The target is S-adenosylmethionine decarboxylase proenzyme from Thermoprotei.

Target sequence: MMGVVSLPRVIGKQVYGSLYECDTTVLGEQKVLEQIVRKAAEEGNMTLLDVKAWKIGDGVSIVAIVLESHITIHTWPEYNFATVDVYSCGSHTDPRKAFLYIVKELKARRYTMNEADRSSEF

Starting antibody Fv, numbered sequentially along each chain: VH: EVQLVQSGAEVKKPGASVKVSCKASGYDFTSHDIHWVRQAPGQGLEWIGGIFILIGATIYRRKFQGRVTMTADTSTSTVYMELSSLRSEDTAVYYCARDDIFIIDYWGQGTLVTVSS VL: DVQVTQSPSSLSASVGDRVTITCRSSQSLKDNQGVDFFSWYLHKPGKAPQLLIYEVSKRASGVPDRFSGSGSGTDFTLTISSLQPEDFATYYCMQLYAYIPTFGQGTKVEIK

Predicted starting complex, target first:
Amino acid sequence: MMGVVSLPRVIGKQVYGSLYECDTTVLGEQKVLEQIVRKAAEEGNMTLLDVKAWKIGDGVSIVAIVLESHITIHTWPEYNFATVDVYSCGSHTDPRKAFLYIVKELKARRYTMNEADRSSEF
Amino acid sequence: EVQLVQSGAEVKKPGASVKVSCKASGYDFTSHDIHWVRQAPGQGLEWIGGIFILIGATIYRRKFQGRVTMTADTSTSTVYMELSSLRSEDTAVYYCARDDIFIIDYWGQGTLVTVSS
Amino acid sequence: DVQVTQSPSSLSASVGDRVTITCRSSQSLKDNQGVDFFSWYLHKPGKAPQLLIYEVSKRASGVPDRFSGSGSGTDFTLTISSLQPEDFATYYCMQLYAYIPTFGQGTKVEIK
Repeated sequence: MMGVVSLPRVIGKQVYGSLYECDTTVLGEQKVLEQIVRKAAEEGNMTLLDVKAWKIGDGVSIVAIVLESHITIHTWPEYNFATVDVYSCGSHTDPRKAFLYIVKELKARRYTMNEADRSSEF
Repeated sequence: EVQLVQSGAEVKKPGASVKVSCKASGYDFTSHDIHWVRQAPGQGLEWIGGIFILIGATIYRRKFQGRVTMTADTSTSTVYMELSSLRSEDTAVYYCARDDIFIIDYWGQGTLVTVSS
Repeated sequence: DVQVTQSPSSLSASVGDRVTITCRSSQSLKDNQGVDFFSWYLHKPGKAPQLLIYEVSKRASGVPDRFSGSGSGTDFTLTISSLQPEDFATYYCMQLYAYIPTFGQGTKVEIK
């Protein structure tokens, strides 16, 4: 009978990008953006641990700590622009779905989406 | 289990209005948007518009702009589509359908609206 | 406005036949603006439409593996590898672009 020996592995899946031509009113609304991040974590099958958000000028910066790593959103309402980063160490998670949820809720008419595999073996 | 249950069939006269309901269950209502699609007899599927539940925004097909209103009641997890100034060509089966992040995955059973003299 | 043209409008086939349905979109986007959010639906009289394929080629839960989707750019194909009696229905493609779904005209598949 075959034996399977697991090598030590840390999973790292990152989805990130820039969101253009977003809804300006949403980009300045800290409470709404916090709800969006919480729901994005749920859509990505992630366990939310904490959310910190600050209004910086007219924009908002949000960092969410999830059990599997993090989600960030930074907004520039003056440019209808936001940046989004979703990083997960959980094989059960869907960081792409979390990213696309944020794209949809910010109503970005154009966006970039980049994926990086940051998994490592030791 | 995701379910969308629509209100019953309606018969209306030209010039009247109809309001169709769509009650959602089995998922987080505010996290998913709702589209309305109709099918007239012998025709294909036609998108009417959609509502973003969390932020309360709506997008309507230009053909229906000014005649359609979509609303949501989060306390009952129900979306409504009201179509006014009805014409005989508005006779159709009307569907609500869930948007799961750019995927329309679950549909209501349909509501027949008949517009006749 | 995006336009989606579906062909054929109808076809007759026997159980076991391979059936191919095509759609062409007027909008060719290779990035993340909605071109890749291309879906196929099965619709029987008196029933709600049923999702078969999403994101061009992914089968929805419970959909048999005889259904497959392919394509890119403006051209998309649904294939039924071995037609079954329950597959007689009308099939629609749909492209979601800029938050707006656009349906093809439909293909009625009739069993000979």

All structures and binding effects here are computed rather than measured, and may be mistaken.

## Candidate 1: heavy-chain position 30

Heavy-chain Thr30Gln is predicted to be neutral, so the starting design remains our reference, the best so far. The CDR-H1 threonine hydrogen-bonds to target Lys39, which the longer glutamine only grazes. Heavy-chain Asp99 also loses its salt bridge to target Lys104, yet neither loss has a clear cost.

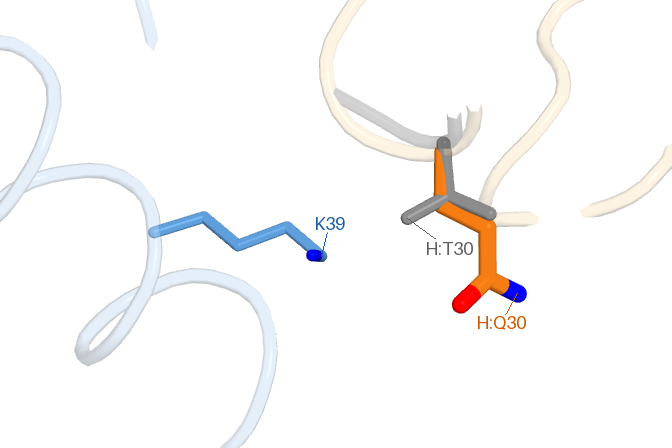
Heavy-chain Thr30Gln beside target Lys39, with the old side chain gray, the new one orange and the target blue. Each close-up shows one of several predicted models, with close polar atoms joined by dashes; only those that persist from model to model count as bonds in the text.

## Candidate 2: heavy-chain positions 31 and 54

Heavy-chain Ser31Tyr/Leu54Val is predicted to bind far worse. In the reference, Ser31 in CDR-H1 skims the surface, while Leu54 in CDR-H2 rests against the target helix bearing Gln35, Ile36 and Lys39. Tyrosine might crowd the interface, or valine fall short of it, but this candidate cannot be placed reliably, so the cause is unclear.

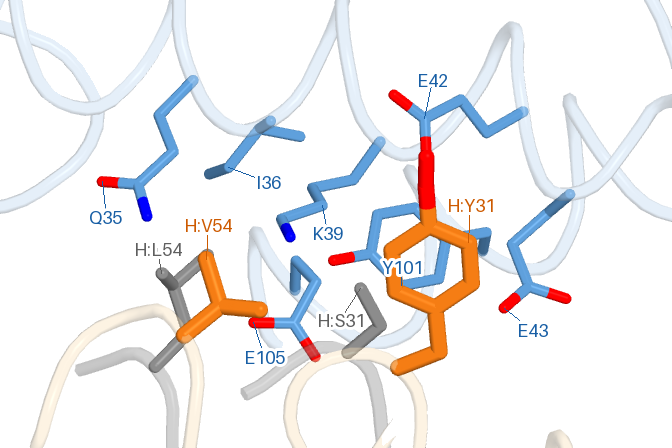
Heavy-chain Ser31Tyr/Leu54Val with target Gln35, Ile36, Lys39, Glu43 and Tyr101.

## Candidate 3: heavy-chain positions 52 and 101

Heavy-chain Phe52Tyr/Ile101Val brings a predicted gain and becomes the reference. Tyr52 in CDR-H2 lies against target Lys104 as well as Lys107. In CDR-H3, the smaller Val101 keeps target Lys97, Leu100 and Tyr101 but releases target Glu43, which now hydrogen-bonds to heavy-chain His32. A polar partner plausibly suits that carboxylate better, though neither swap is tested alone.

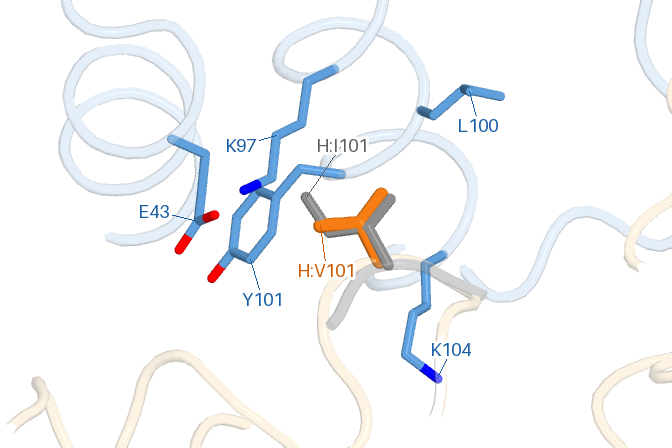
Heavy-chain Ile101Val among target Glu43, Lys97, Leu100 and Tyr101.

## Candidate 4: light-chain position 98

With light-chain Ala98Asp, predicted affinity is higher. The CDR-L3 alanine has no lasting contact, whereas aspartate forms a salt bridge with Arg109 on a target strand. That added charge pair probably explains the gain, and the swap is carried forward.

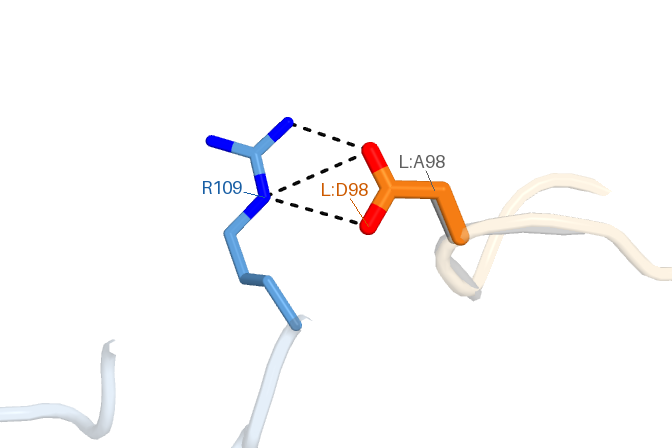
Light-chain Ala98Asp beside target Arg109.

## Candidate 5: heavy-chain positions 54 and 101

Heavy-chain Leu54Gln/Val101Leu gives a large predicted loss. Both original side chains make nonpolar contacts with target helices. Glutamine adds polarity at one site and leucine adds bulk at the other, but with no trustworthy structure, neither can be blamed individually.

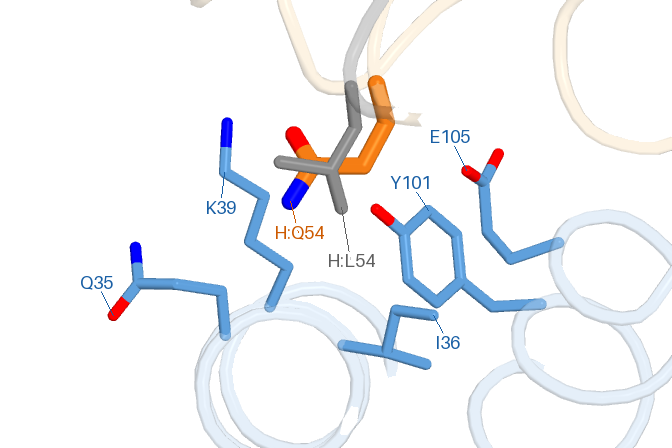
Heavy-chain Leu54Gln with target Gln35, Ile36 and Lys39.

## Candidate 6: light-chain position 34

Light-chain Gly34Pro is predicted to bind better and joins the reference. Where the CDR-L1 glycine makes no stable contact, proline sits against target Tyr111, and neighbouring light-chain Val35 now reaches target Met113. The ring supplies nonpolar surface and may also steady the loop.

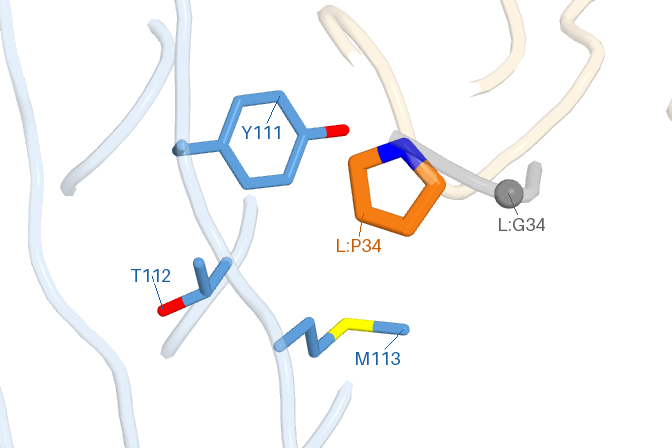
Light-chain Gly34Pro alongside target Tyr111, Thr112 and Met113.

## Candidate 7: light-chain position 32

Light-chain Asn32Met leaves predicted affinity about the same and is not kept. Methionine adds contact with target Arg110, while the hydrogen bond to target Tyr111 persists. That bond joins the two backbones, which may be why the side chain matters little.

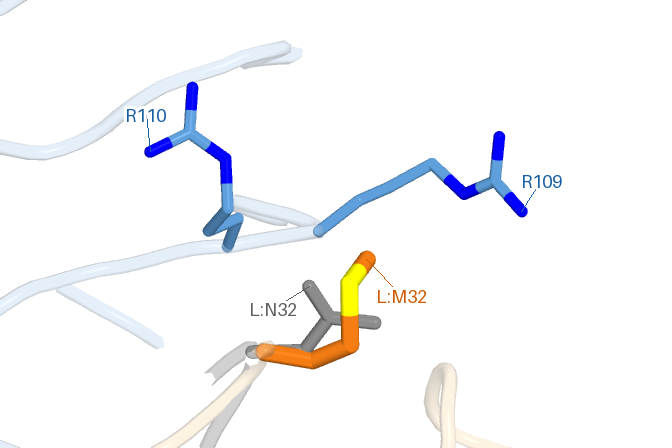
Light-chain Asn32Met near target Arg109 and Arg110.

## Candidate 8: light-chain position 34 again

Light-chain Pro34Tyr is predicted to be deleterious. Despite its size, tyrosine only brushes target Tyr111, and light-chain Val35 loses target Met113. This suggests that proline, which stays, contributes through its compact fit or the shape it gives the loop.

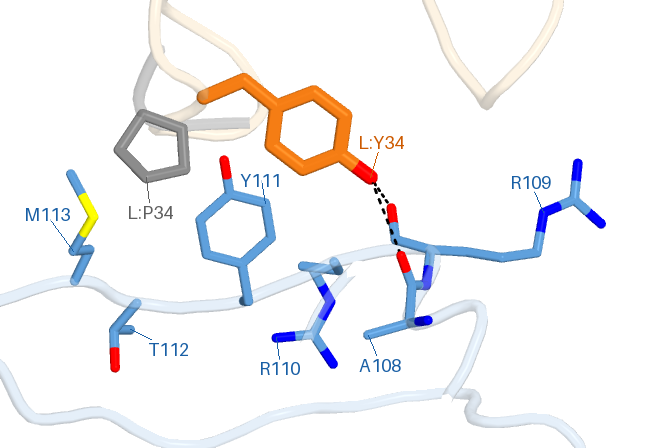
Light-chain Pro34Tyr alongside target Ala108 through Met113.

## Candidate 9: a swap in each chain

Heavy-chain Leu54Lys/light-chain Pro34Ile has far lower predicted affinity. Lysine gives up leucine's contacts with target Gln35, Ile36 and Lys39, and isoleucine leaves target Tyr111. Other contacts go too, including the hydrogen bond from heavy-chain Thr30 to target Lys39. With both patches disturbed, either swap could be responsible.

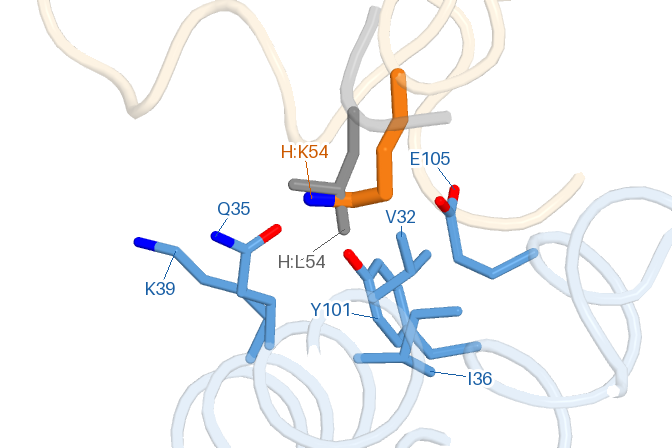
Heavy-chain Leu54Lys with target Gln35, Ile36, Lys39, Tyr101 and Glu105.

## Candidate 10: heavy-chain positions 33 and 52

Heavy-chain Asp33Glu/Tyr52His is predicted to be neutral, and the reference stands. The longer Glu33 keeps the salt bridge to target Lys104 and adds one to Lys107, while His52 hydrogen-bonds to target Glu105. Heavy-chain Leu54 and Ile55, however, lose target Ile36 and Val26 respectively, perhaps cancelling the polar gains.

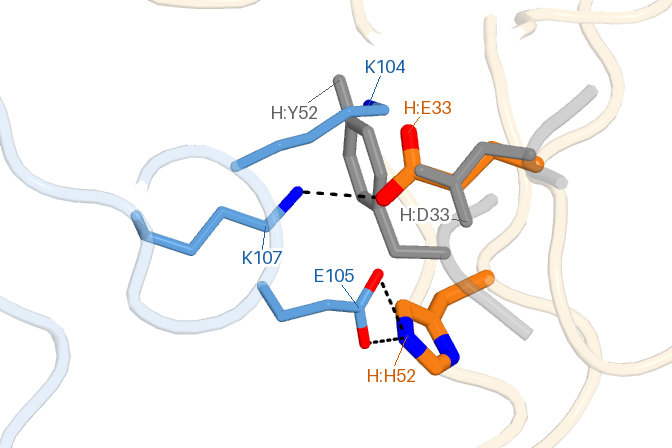
Heavy-chain Asp33Glu/Tyr52His near target Lys104, Glu105 and Lys107.

## Candidate 11: heavy-chain position 32

Heavy-chain His32Lys brings no clear predicted change and is set aside. A hydrogen bond to target Glu43 becomes a salt bridge, but the lysine also sits near target Lys97. Attraction and repulsion may balance on this patch of mixed charge.

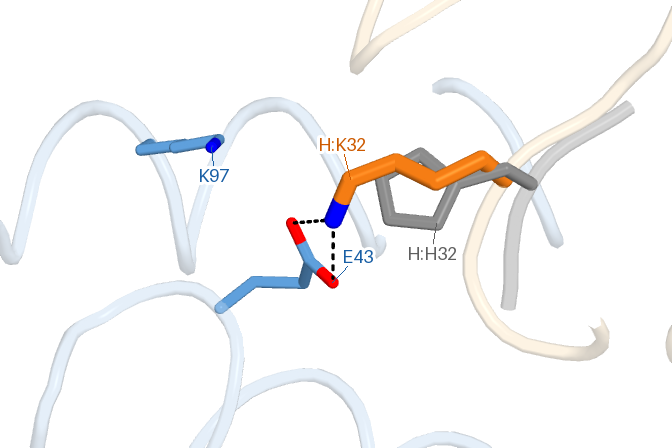
Heavy-chain His32Lys with target Glu43 and Lys97.

## Candidate 12: heavy-chain position 31

Heavy-chain Ser31Arg is predicted to bind about as well as the reference, so serine stays. Arginine trades a hydrogen bond to target Lys39 for broader packing and salt bridges to target Glu42 and Glu43. Heavy-chain Ile55 loses target Val26, but the contacts do not readily explain the flat result.

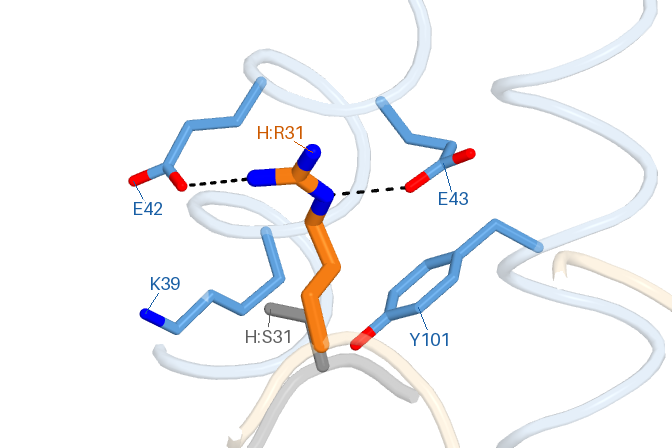
Heavy-chain Ser31Arg among target Lys39, Glu42, Glu43 and Tyr101.

## Candidate 13: heavy-chain positions 52 and 55

Heavy-chain Tyr52Phe/Ile55Thr is predicted to be beneficial, and both swaps are kept. In the outgoing reference, Tyr52 only skims target Lys104 and Lys107; the restored phenylalanine lies against both. Thr55 gives up isoleucine's contact with target Val26 and hardly meets the surface. Closer ring packing along the lysines may help, but the two effects cannot be separated.

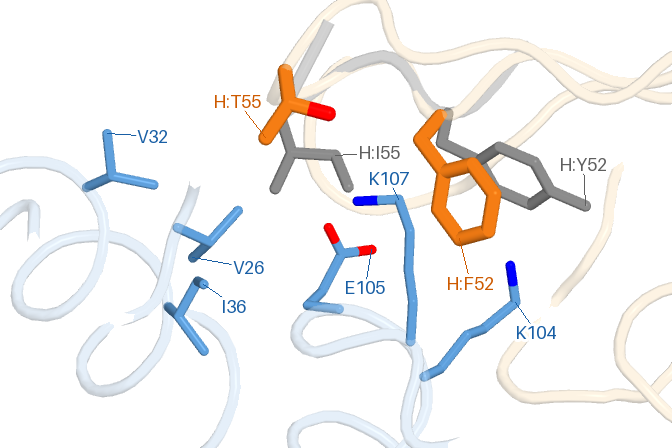
Heavy-chain Tyr52Phe/Ile55Thr with target Val26, Val32, Lys104 and Lys107.

## Candidate 14: heavy-chain positions 52 and 101 again

With heavy-chain Phe52Tyr/Val101Leu, predicted affinity is much lower. Tyr52 retains both target lysines, but Leu101 loses target Leu100, and heavy-chain Asp100 loses its salt bridge to target Lys97. Leucine, also present in candidate 5, may fit CDR-H3 less well than the beta-branched valine, though it is never tested alone.

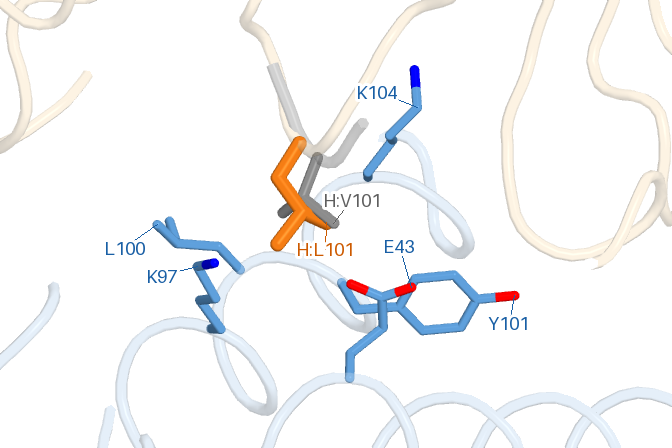
Heavy-chain Val101Leu among target Lys97, Leu100 and Tyr101.

## Candidate 15: heavy-chain position 52

Heavy-chain Phe52Asp is predicted to be neutral and is not adopted. Ring packing gives way to a salt bridge with target Lys107. The aspartate also approaches negatively charged target Glu105, and heavy-chain Asp99 loses its hold on target Lys104, so the trade may simply be even.

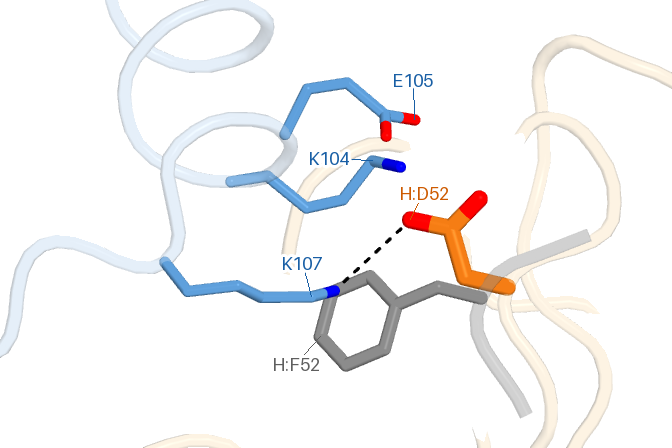
Heavy-chain Phe52Asp near target Lys104, Glu105 and Lys107.

## Candidate 16: light-chain position 99

Predicted affinity holds steady with light-chain Tyr99Asn, leaving the reference unchanged. The CDR-L3 tyrosine hydrogen-bonds to the backbone of target Val103 and Ala108 and covers nearby side chains; asparagine instead bonds to target Lys104. New contacts, including a hydrogen bond from light-chain Tyr97 to the backbone of target Arg109, may compensate for the missing ring.

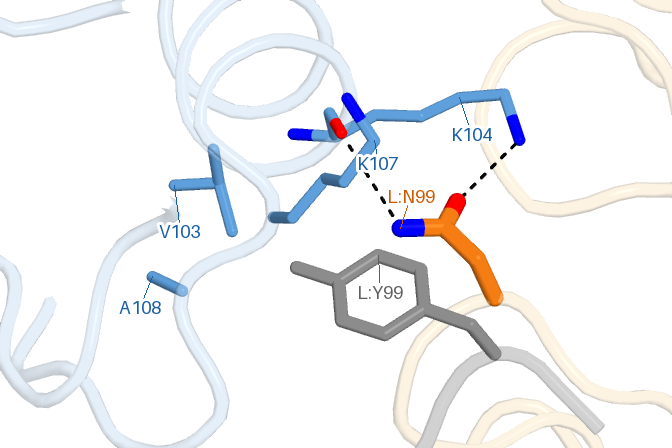
Light-chain Tyr99Asn with target Val103, Lys104, Lys107 and Ala108.

## The resulting design

The best design overall is candidate 13, predicted to bind far better than the start, with a confidently modelled interface. It carries heavy-chain Ile55Thr/Ile101Val and light-chain Gly34Pro/Ala98Asp.

Its sequence: VH: EVQLVQSGAEVKKPGASVKVSCKASGYDFTSHDIHWVRQAPGQGLEWIGGIFILTGATIYRRKFQGRVTMTADTSTSTVYMELSSLRSEDTAVYYCARDDVFIIDYWGQGTLVTVSS VL: DVQVTQSPSSLSASVGDRVTITCRSSQSLKDNQPVDFFSWYLHKPGKAPQLLIYEVSKRASGVPDRFSGSGSGTDFTLTISSLQPEDFATYYCMQLYDYIPTFGQGTKVEIK

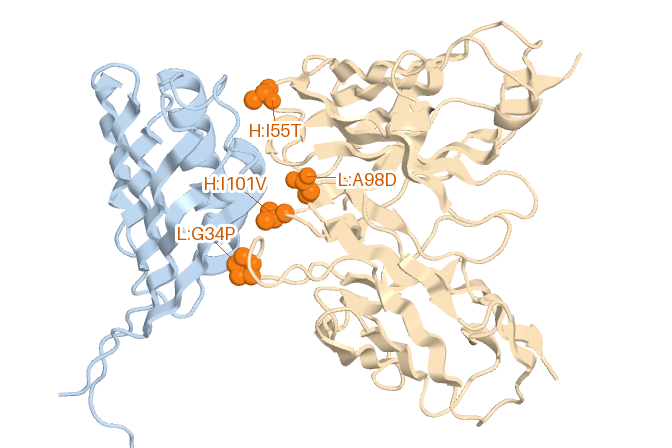
The final complex, with the target pale blue, the binder pale orange and side chains that differ from the start as orange spheres.

## What this target wants

The predictions favor nonpolar contacts flanked by acidic side chains. Heavy-chain Val101 and Phe102 and light-chain Phe37 gather around target Leu100, while heavy-chain Leu54 covers target Gln35 and Ile36. Heavy-chain Asp28, Asp33, Asp99 and Asp100 pair with target lysines, and light-chain Glu55 and Asp98 with target arginines.

The clearest single-swap preferences are on the light chain: aspartate at 98 facing target Arg109, and proline at 34 against target Tyr111. On the heavy chain, Val101 and the Phe52 and Thr55 combination are favored on the evidence of paired swaps, and position 52 also tolerates aspartate.

The predictions argue against tyrosine at light-chain 34. Less directly, they argue against leucine at heavy-chain 101 and against replacing heavy-chain Leu54, since every pair containing such a swap shows a large predicted loss. Extra salt bridges from heavy-chain positions 31 to 33, where the target mixes positive and negative charges, bring no predicted gain.